Side-chain substitutions in a nanobody against a phage tail assembly chaperone

The target is a Pseudomonas phage tail assembly chaperone.

Target sequence: MAKISILQNPTFKADVEIPRVGDKPVKVQFVFNYLDRDKLADFTDAGLSSSKEVRELLDKDPTVREVTAKILDHQIDQLQTIIASWGFEEELNESNLRALVGSAASVPEAILIAYHGAYKAAREGN

Starting nanobody, numbered sequentially along the chain: QVQLVETGGGLVQPGGSLKLSCAASGSVSGIILMGWYRQAPGKQRELVATMSTKGTILSEDSVKGRFTISRDNAKNTVYLQMNSLKPEDTAVYYCNALKAGAFITHYWGQGTQVTVSS

The two are predicted to dock like this:
Amino acid sequence: MAKISILQNPTFKADVEIPRVGDKPVKVQFVFNYLDRDKLADFTDAGLSSSKEVRELLDKDPTVREVTAKILDHQIDQLQTIIASWGFEEELNESNLRALVGSAASVPEAILIAYHGAYKAAREGN
Amino acid sequence: QVQLVETGGGLVQPGGSLKLSCAASGSVSGIILMGWYRQAPGKQRELVATMSTKGTILSEDSVKGRFTISRDNAKNTVYLQMNSLKPEDTAVYYCNALKAGAFITHYWGQGTQVTVSS
């Protein structure tokens, strides 16, 4: 008879459709961190703070480079928080994540679509 | 959760003009930038022009003076007036919205083809 713990699984899996220039998307498995209520609140507060920084930057007559860099930095921070591992041959680290995100403008959206879909399913199962 | 619909692409002769339109619908609260990127064959998608809700405009140097971005906030719609079109402007033009909330997320339209040739 298996014992049932109150602890949630620390991670969940989802396939991410990674765009390829001139070709069809490739499915890559990602493992995402499950954020409990406390961690989700911290993550949400960090995201709202990052969003405020972008809004403030837009009010200061910024350059394209400044805005692009600020947005990218925040997206990398968000992705580093939610990604536990990935199915690419390269090691998961900030440098390789920046290279992936920089390879196609739609990559962050593809990752977040997969995360949100799987996260909703995992949370509703609780 | 944000849907973007582009219109206005087509075939035009060099020196001609086109006006692109993009309407956002769905969960549009929190969108801070709306604009266009473009992707030519074999190239990466690149920013063309984007505009904040307060009117701050960001555009690439190659299109300044030729392309004008404008916005109708009541309709959650952004426009790109493209004048003095050149063959190198040929690309798929994608509407983009940056939504800033708990996540900073780009939303993309399906794209509209702009072809500049005689």
């Amino acid at each position: 008879m298996a014992k049932i713990s109150i602890l949630q699984n620390p991670t969940f899996k989802a396939d991410v459709e990674i765009p390829r220039v001139g070709d069809k998307p490739v499915k890559v498995q990602f493992v995402f961190n499950y954020l409990d209520r406390d961690k989700l609140a911290d993550f949400t507060d960090a995201g709202l703070s990052s969003s405020k920084e972008v809004r403030e930057l837009l009010d200061k007559d910024p350059t394209v480079r400044e805005v692009t860099a600020k947005i990218l930095d925040h997206q990398i921070d968000q992705l580093q928080t939610i990604i536990a591992s990935w199915g690419f041959e390269e090691e998961l680290n900030e440098s390789n994540l920046r290279a992936l995100v920089g390879s196609a403008a739609s990559v962050p959206e593809a990752i977040l679509i997969a995360y949100h879909g799987a996260y909703k399913a995992a949370r509703e199962g609780n | 959760q944000v849907q973007l619909v582009e219109t206005g692409g087509g075939l035009v002769q060099p020196g001609g003009s086109l006006k692109l339109s993009c309407a956002a619908s769905g969960s549009v609260s929190g969108i801070i930038l709306m604009g266009w990127y473009r992707q030519a064959p074999g190239k990466q998608r690149e920013l063309v022009a984007t505009m904040s809700t307060k009117g701050t405009i960001l555009s690439e140097d190659s299109v300044k003076g030729r392309f004008t971005i404008s916005r109708d906030n009541a309709k959650n719609t952004v426009y790109l007036q493209m004048n003095s079109l050149k063959p190198e402007d040929t690309a798929v033009y994608y509407c983009n919205a940056l939504k800033a909330g708990a996540f900073i997320t780009h939303y993309w339209g399906q794209g509209t083809q702009v072809t500049v040739s005689s």

All structures and effects on binding described here are computed, not measured.

The first candidate combines L58Y in CDR2 with A100V, T105V and Y107Q in CDR3. Binder Leu58 lies against target Pro62, Val64 and Val67, Ala100 touches target Ser51 and Arg55, and Thr105 and Tyr107 make only glancing contacts. After these substitutions, the binder is predicted to bind more loosely. Val105 gains packing, but Val100 loses its backbone hydrogen bond to Arg55, and Thr56 its bond to target Leu58. The larger side chains at 58 and 100 may displace their loops.

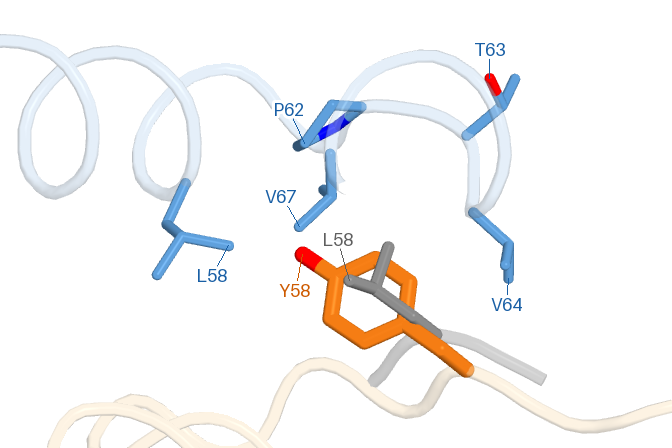
L58Y near target Pro62, Val64 and Val67, with the old side chain gray, the new one orange and the target's residues blue. In every panel, a dashed line is a polar contact in that particular model; the description keeps to bonds found in a majority of the models.

The next candidate carries L98I, A100Q, A102N and F103H, all in CDR3. Leu98 touches target Ile71, Ala100 and Ala102 form backbone hydrogen bonds, and Phe103 rests on target Phe43, Leu112 and His116. This variant's affinity is estimated to be far lower than that of the starting design. No reliable pose emerges; adding several polar groups may spoil a largely nonpolar fit.

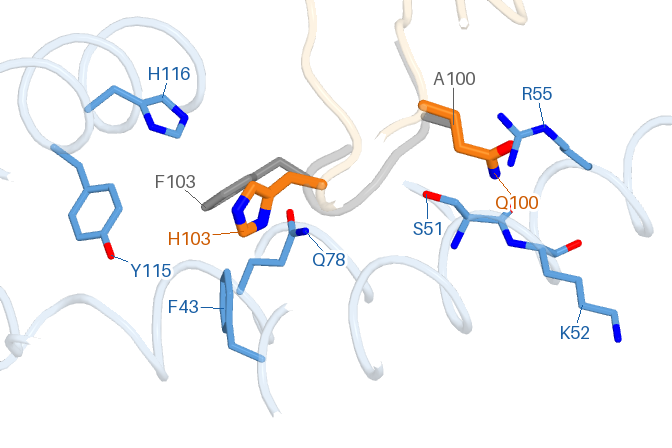
F103H and A100Q, overlaid on the earlier pose, near target Phe43, Ser51 and Arg55.

G30D in CDR1 and T105I in CDR3 replace residues that only brush target Arg55 and Leu112, respectively. This binder is predicted to bind more strongly than the starting design. Asp30 forms a salt bridge with Arg55, while Ile105 lies against target Pro108, Glu109 and Leu112. Either charge pairing or added nonpolar contact could be responsible, and both substitutions are carried forward.

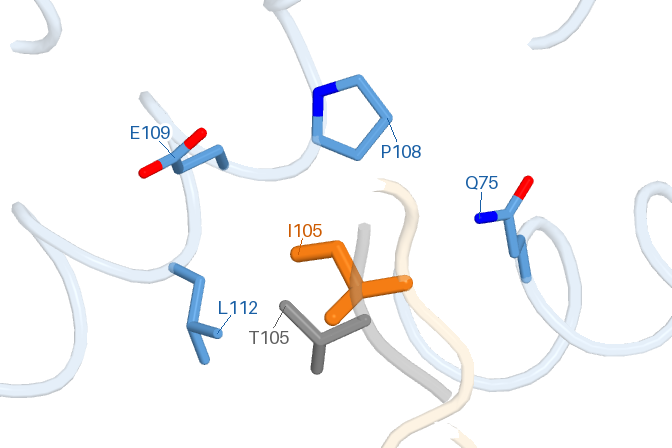
T105I beside target Pro108, Glu109 and Leu112.

Next come L33M, L58D, A100P and F103L. Binder Leu33, Leu58 and Phe103 cover nonpolar target residues, and Ala100 hydrogen-bonds to target Ser51 and Arg55. In predicted binding, the best design so far holds a large advantage. The variant cannot be placed with confidence. Aspartate plausibly suits the Pro62 and Val67 patch poorly, and proline lacks a backbone hydrogen to donate.

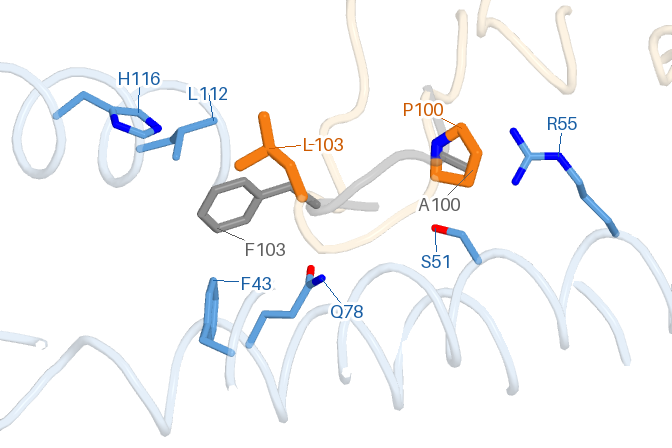
F103L and A100P, overlaid on the earlier pose, near target Ser51, Arg55 and Leu112.

L98R alone changes the CDR3 leucine that touches target Ile71. With it, the binder is expected to rank alongside the best design so far. Arg98 retains that contact and adds a salt bridge to target Glu109, but the cost of removing water from both charges may cancel the gain. Leucine stays.

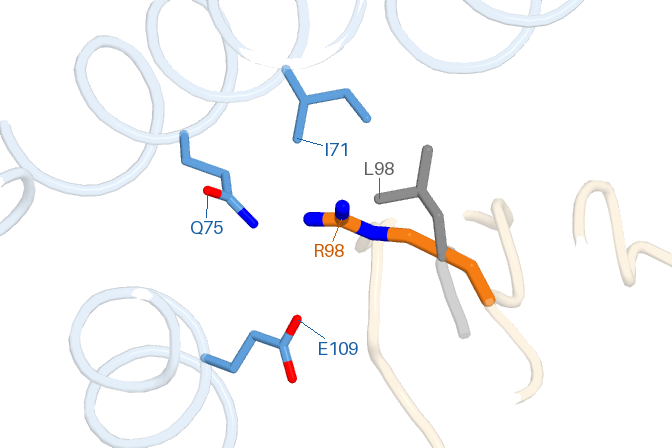
L98R near target Ile71 and Glu109.

G101A adds a methyl group where the CDR3 backbone hydrogen-bonds to target Ser51. After this substitution, the binder is predicted to bind more tightly. The bond persists, and binder Ile32 regains contact with target Leu58. Alanine may stiffen the loop, although the contacts offer little explanation. It is carried forward.

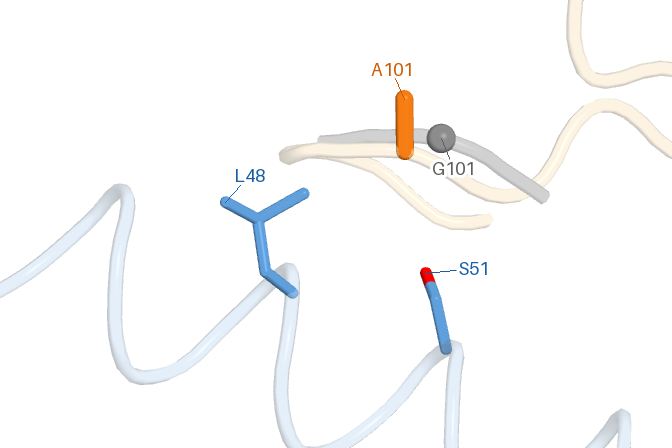
G101A beside target Leu48 and Ser51.

The following candidate combines T53S, F103I and I104F with the reversion A101G. Thr53 in CDR2 has no steady contact, and Ala101 bonds to target Ser51. Phe103 sits among target Phe43, Ile82, Leu112, Tyr115 and His116, and Ile104 against target Ser50, Ser51 and His74. Affinity is estimated to be higher than that of the best design so far. Ile103 keeps only Leu112 and His116, while Phe104 spans Ser51, Val54, Ile71 and His74. Its ring may better fill the space between these helices, though its contribution is not isolated. All four substitutions are carried forward.

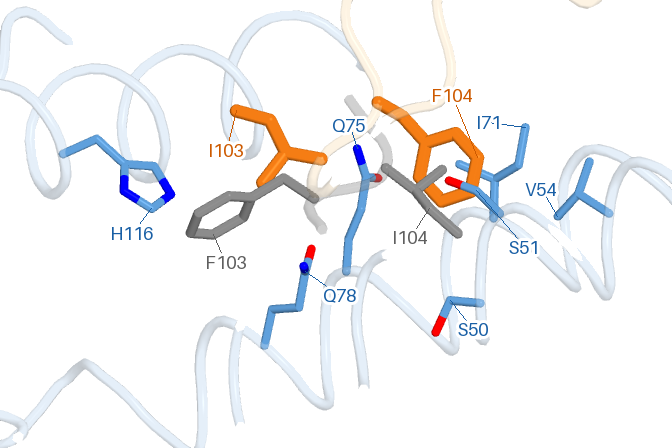
I104F and F103I near target Ser51, Val54, Ile71 and His116.

A102K lengthens a CDR3 residue whose backbone hydrogen-bonds to target Gln78. This binder is expected to bind about as strongly as the best design so far. Lys102 preserves the bond and touches target Thr44, suggesting room for a longer side chain but little reward. Alanine stays.

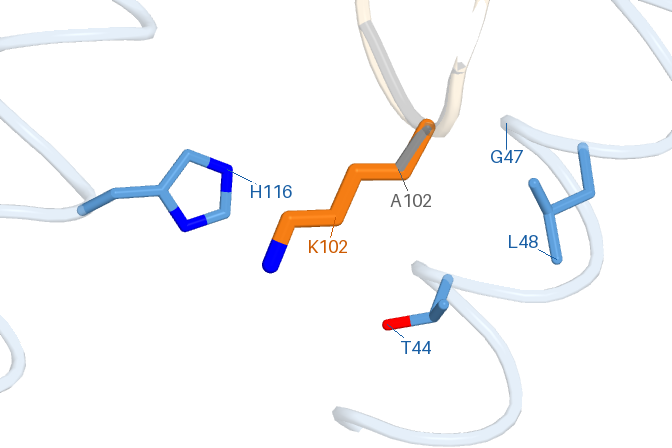
A102K near target Thr44 and Leu48.

S52G, L98F, A102P and H106F come together next. Ser52 and Leu98 graze target Leu58 and Ile71, while the backbones of Ala102 and His106 bond to target Gln78 and Glu109. The predicted comparison strongly favors the best design so far. Both phenylalanines reach Ile71 and Pro102 meets target Thr44 and Leu48, but the backbone bonds from positions 101 and 106 disappear. The added packing may come at the expense of loop shape.

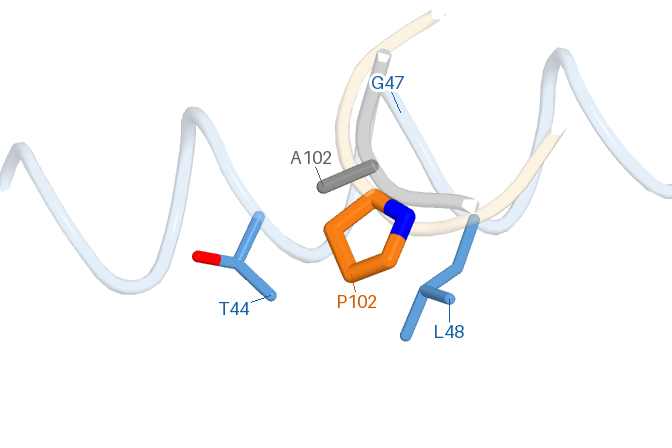
A102P beside target Thr44, Gly47 and Leu48.

Another candidate carries L33M, K54R, A100L and I103Q. Leu33 touches target Leu58, Lys54 pairs with target Asp59, Ala100 bonds to target Ser51 and Arg55, and Ile103 rests on target Leu112 and His116. With these substitutions, the binder is predicted to rank far below the best design so far. Met33 and Arg54 preserve their predecessors' contacts, but Leu100 loses the Ser51 bond, and Gln103 leaves Leu112 while hydrogen-bonding to His116. Crowding at 100 and polarity at 103 are plausible causes.

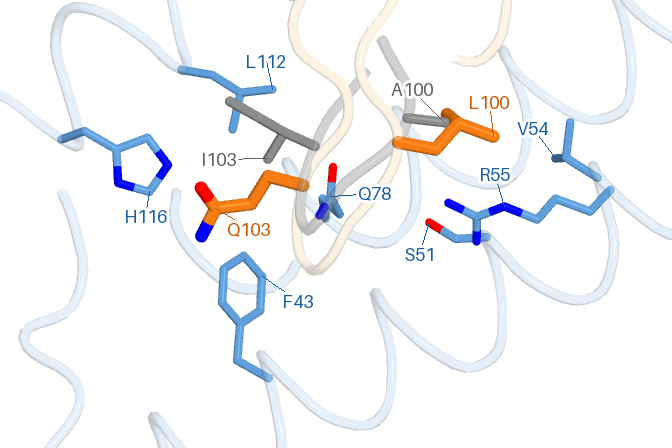
I103Q and A100L near target Ser51, Arg55, Leu112 and His116.

K54Y and G101Y replace the CDR2 lysine paired with target Asp59 and the CDR3 glycine bonded to target Ser51. After these substitutions, the binder is expected to bind more loosely. Tyr101 keeps its bond and reaches target Leu48, whereas Tyr54 only skims Asp59. The missing salt bridge is a likely cost.

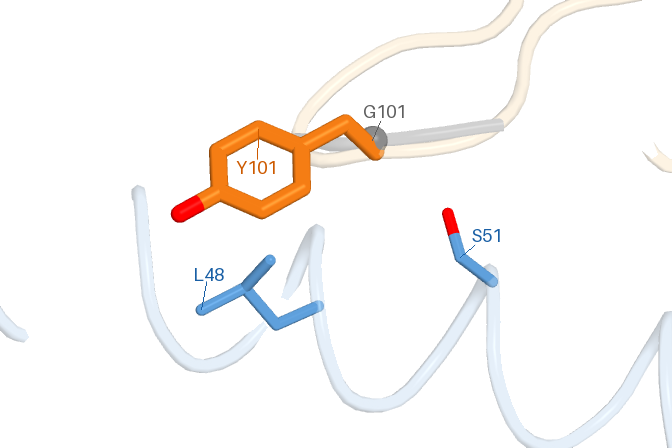
G101Y beside target Leu48 and Ser51.

L58V and F104L shrink two binder side chains, one on target Pro62 and Val67, the other on Ser51, Val54, Ile71 and His74. The variant's affinity is estimated to be far lower than that of the best design so far. Val58 trades Pro62 for target Val64, and Leu104 lets go of Ser51 and Val54. Both sites may be underfilled.

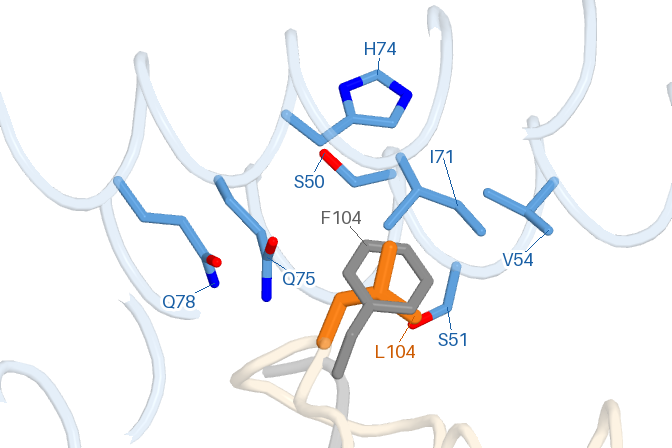
F104L among target Ser51, Val54, Ile71 and His74.

L98F, I103F, F104M and I105T all alter CDR3. Leu98 brushes target Ile71, Ile103 and Ile105 touch the target helix bearing Leu112 and Ile113, and Phe104 lies between Val54 and Ile71. This binder is predicted to bind much more weakly than the best design so far. Phe98 and Phe103 find packing partners, but Met104 misses Val54 and Ile71, Thr105 makes little contact, and Ala100 loses both hydrogen bonds. Rings elsewhere apparently cannot offset these losses.

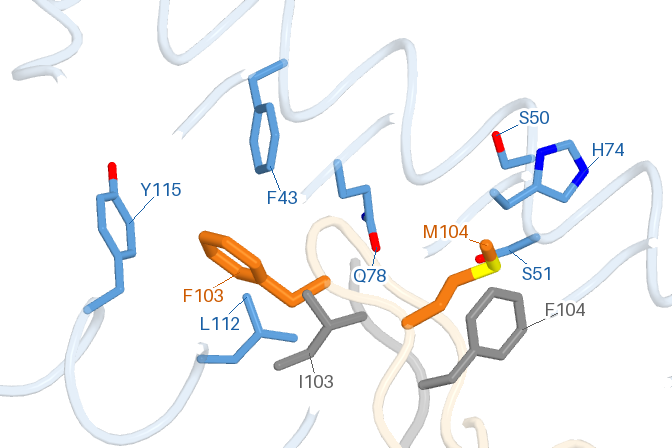
F104M and I103F near target Phe43, Ser51, His74 and Leu112.

The next set is I32F, S52F, T56S and F104Q. Binder Ile32, Ser52 and Thr56 gather around target Leu58, while Phe104 covers target Val54 and Ile71. Predicted binding gives a wide advantage to the best design so far. No dependable pose is found. Two new rings may crowd target Leu58, and glutamine may be too polar for position 104.

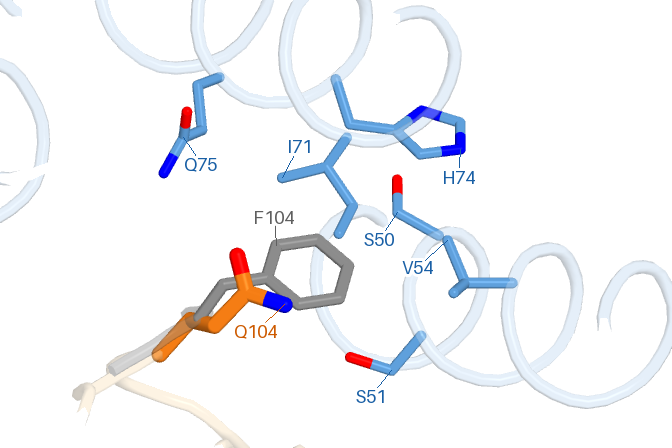
F104Q, overlaid on the earlier pose, near target Val54, Ile71 and His74.

F104N alone exchanges the ring on target Ser51, Val54, Ile71 and His74 for a small amide. With it, the binder is expected to rank far below the best design so far. Asn104 hydrogen-bonds to target Ser50 and Ser51, but the ring's packing vanishes, as do both Ala100 bonds. This single substitution suggests that polar bonds cannot replace nonpolar bulk here, and that the ring helps seat the rest of the loop.

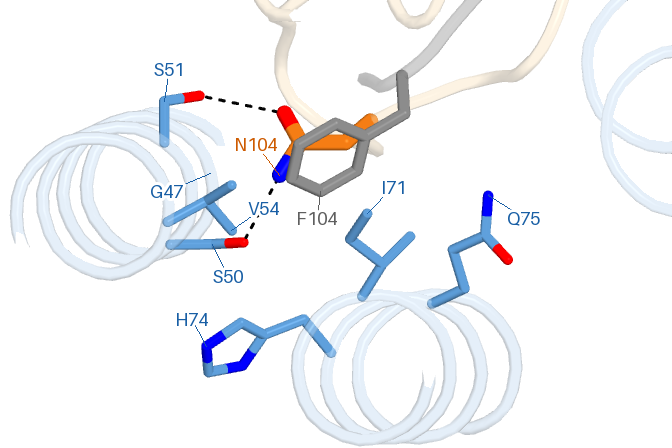
F104N near target Ser50, Ser51 and His74.

I31V and S53T, at positions without steady contacts, are joined by F104L and I105R. Phe104 spans target Ser51, Val54, Ile71 and His74, and Ile105 touches target Ile113. After these substitutions, the binder is predicted to bind far more loosely. Arg105 forms a salt bridge with target Glu109, but Leu104 holds only Ile71 and His74, and Ala100 again loses its bonds. The charge pair seems a poor exchange for the lost fit.

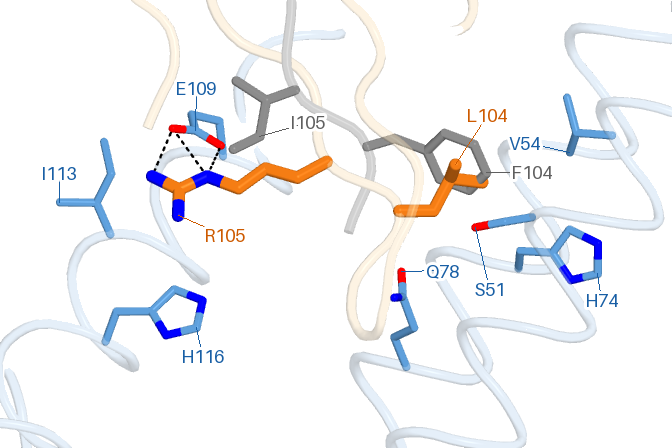
F104L and I105R near target Val54, His74, Glu109 and Ile113.

F104L and I105T together reduce the side chain between target Val54 and Ile71 and the one on target Ile113. Affinity is estimated to be lower than that of the best design so far. Leu104 touches target Ser51 and His74 but neither Val54 nor Ile71, Thr105 meets target Glu109 and Leu112, and both Ala100 bonds are lost. Leucine again appears too small to do the ring's work, although threonine may share the cost.

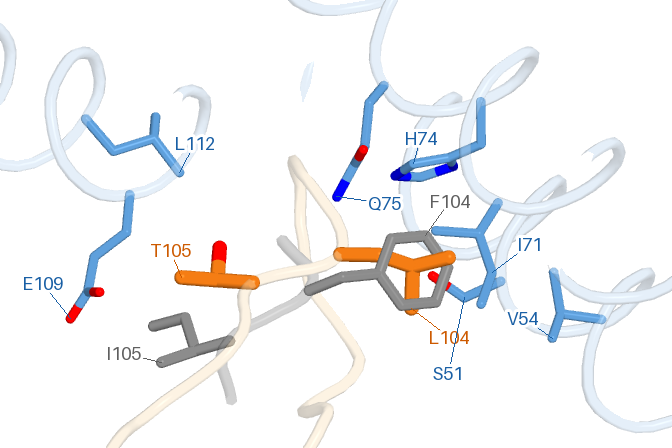
F104L and I105T near target Ser51, His74, Glu109 and Leu112.

The best design overall carries G30D, T53S, F103I, I104F and T105I. It has a confidently modelled interface and is predicted to bind far better than the starting nanobody.

Final sequence: QVQLVETGGGLVQPGGSLKLSCAASGSVSDIILMGWYRQAPGKQRELVATMSSKGTILSEDSVKGRFTISRDNAKNTVYLQMNSLKPEDTAVYYCNALKAGAIFIHYWGQGTQVTVSS

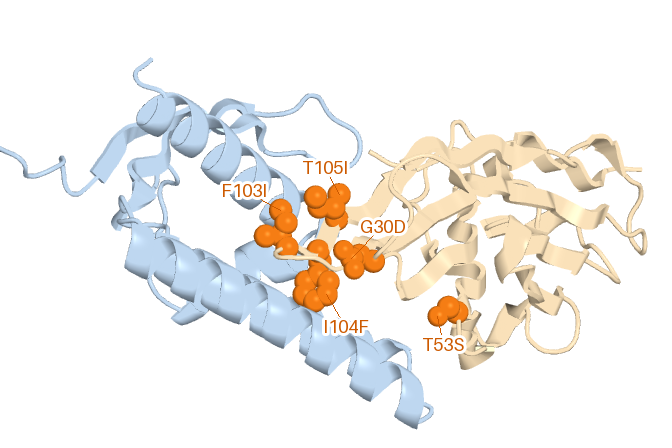
The final complex, with the target pale blue, the binder pale orange and side chains that differ from the start as orange spheres.

Against this target, the predictions favor a CDR3 that combines nonpolar packing with backbone hydrogen bonds. The clearest preference is phenylalanine at binder position 104, against target Ser51, Val54, Ile71 and His74. Isoleucines at 103 and 105 suit target Leu112, Ile113 and His116. The backbone at 100, 101, 102 and 106 bonds to target Ser51, Arg55, Gln78 and Glu109. Alanine is favored at 100, alanine or glycine works at 101, and 102 tolerates lysine.

Outside CDR3, the favored design keeps binder Ile32, Leu33 and Thr56 on target Leu58, binder Leu58 on target Pro62 and Val67, and Lys54 paired with target Asp59. Asp30 arrives with a predicted gain, but its salt bridge to Arg55 is not a firm feature of the final model.

The predictions argue against smaller or polar residues at 104 and, less directly because other substitutions accompany them, against polar residues at 103, bulk at 100 and proline at 100 or 102. They favor preserving the loop's fit over adding salt bridges to target Glu109, which bring no evident gain.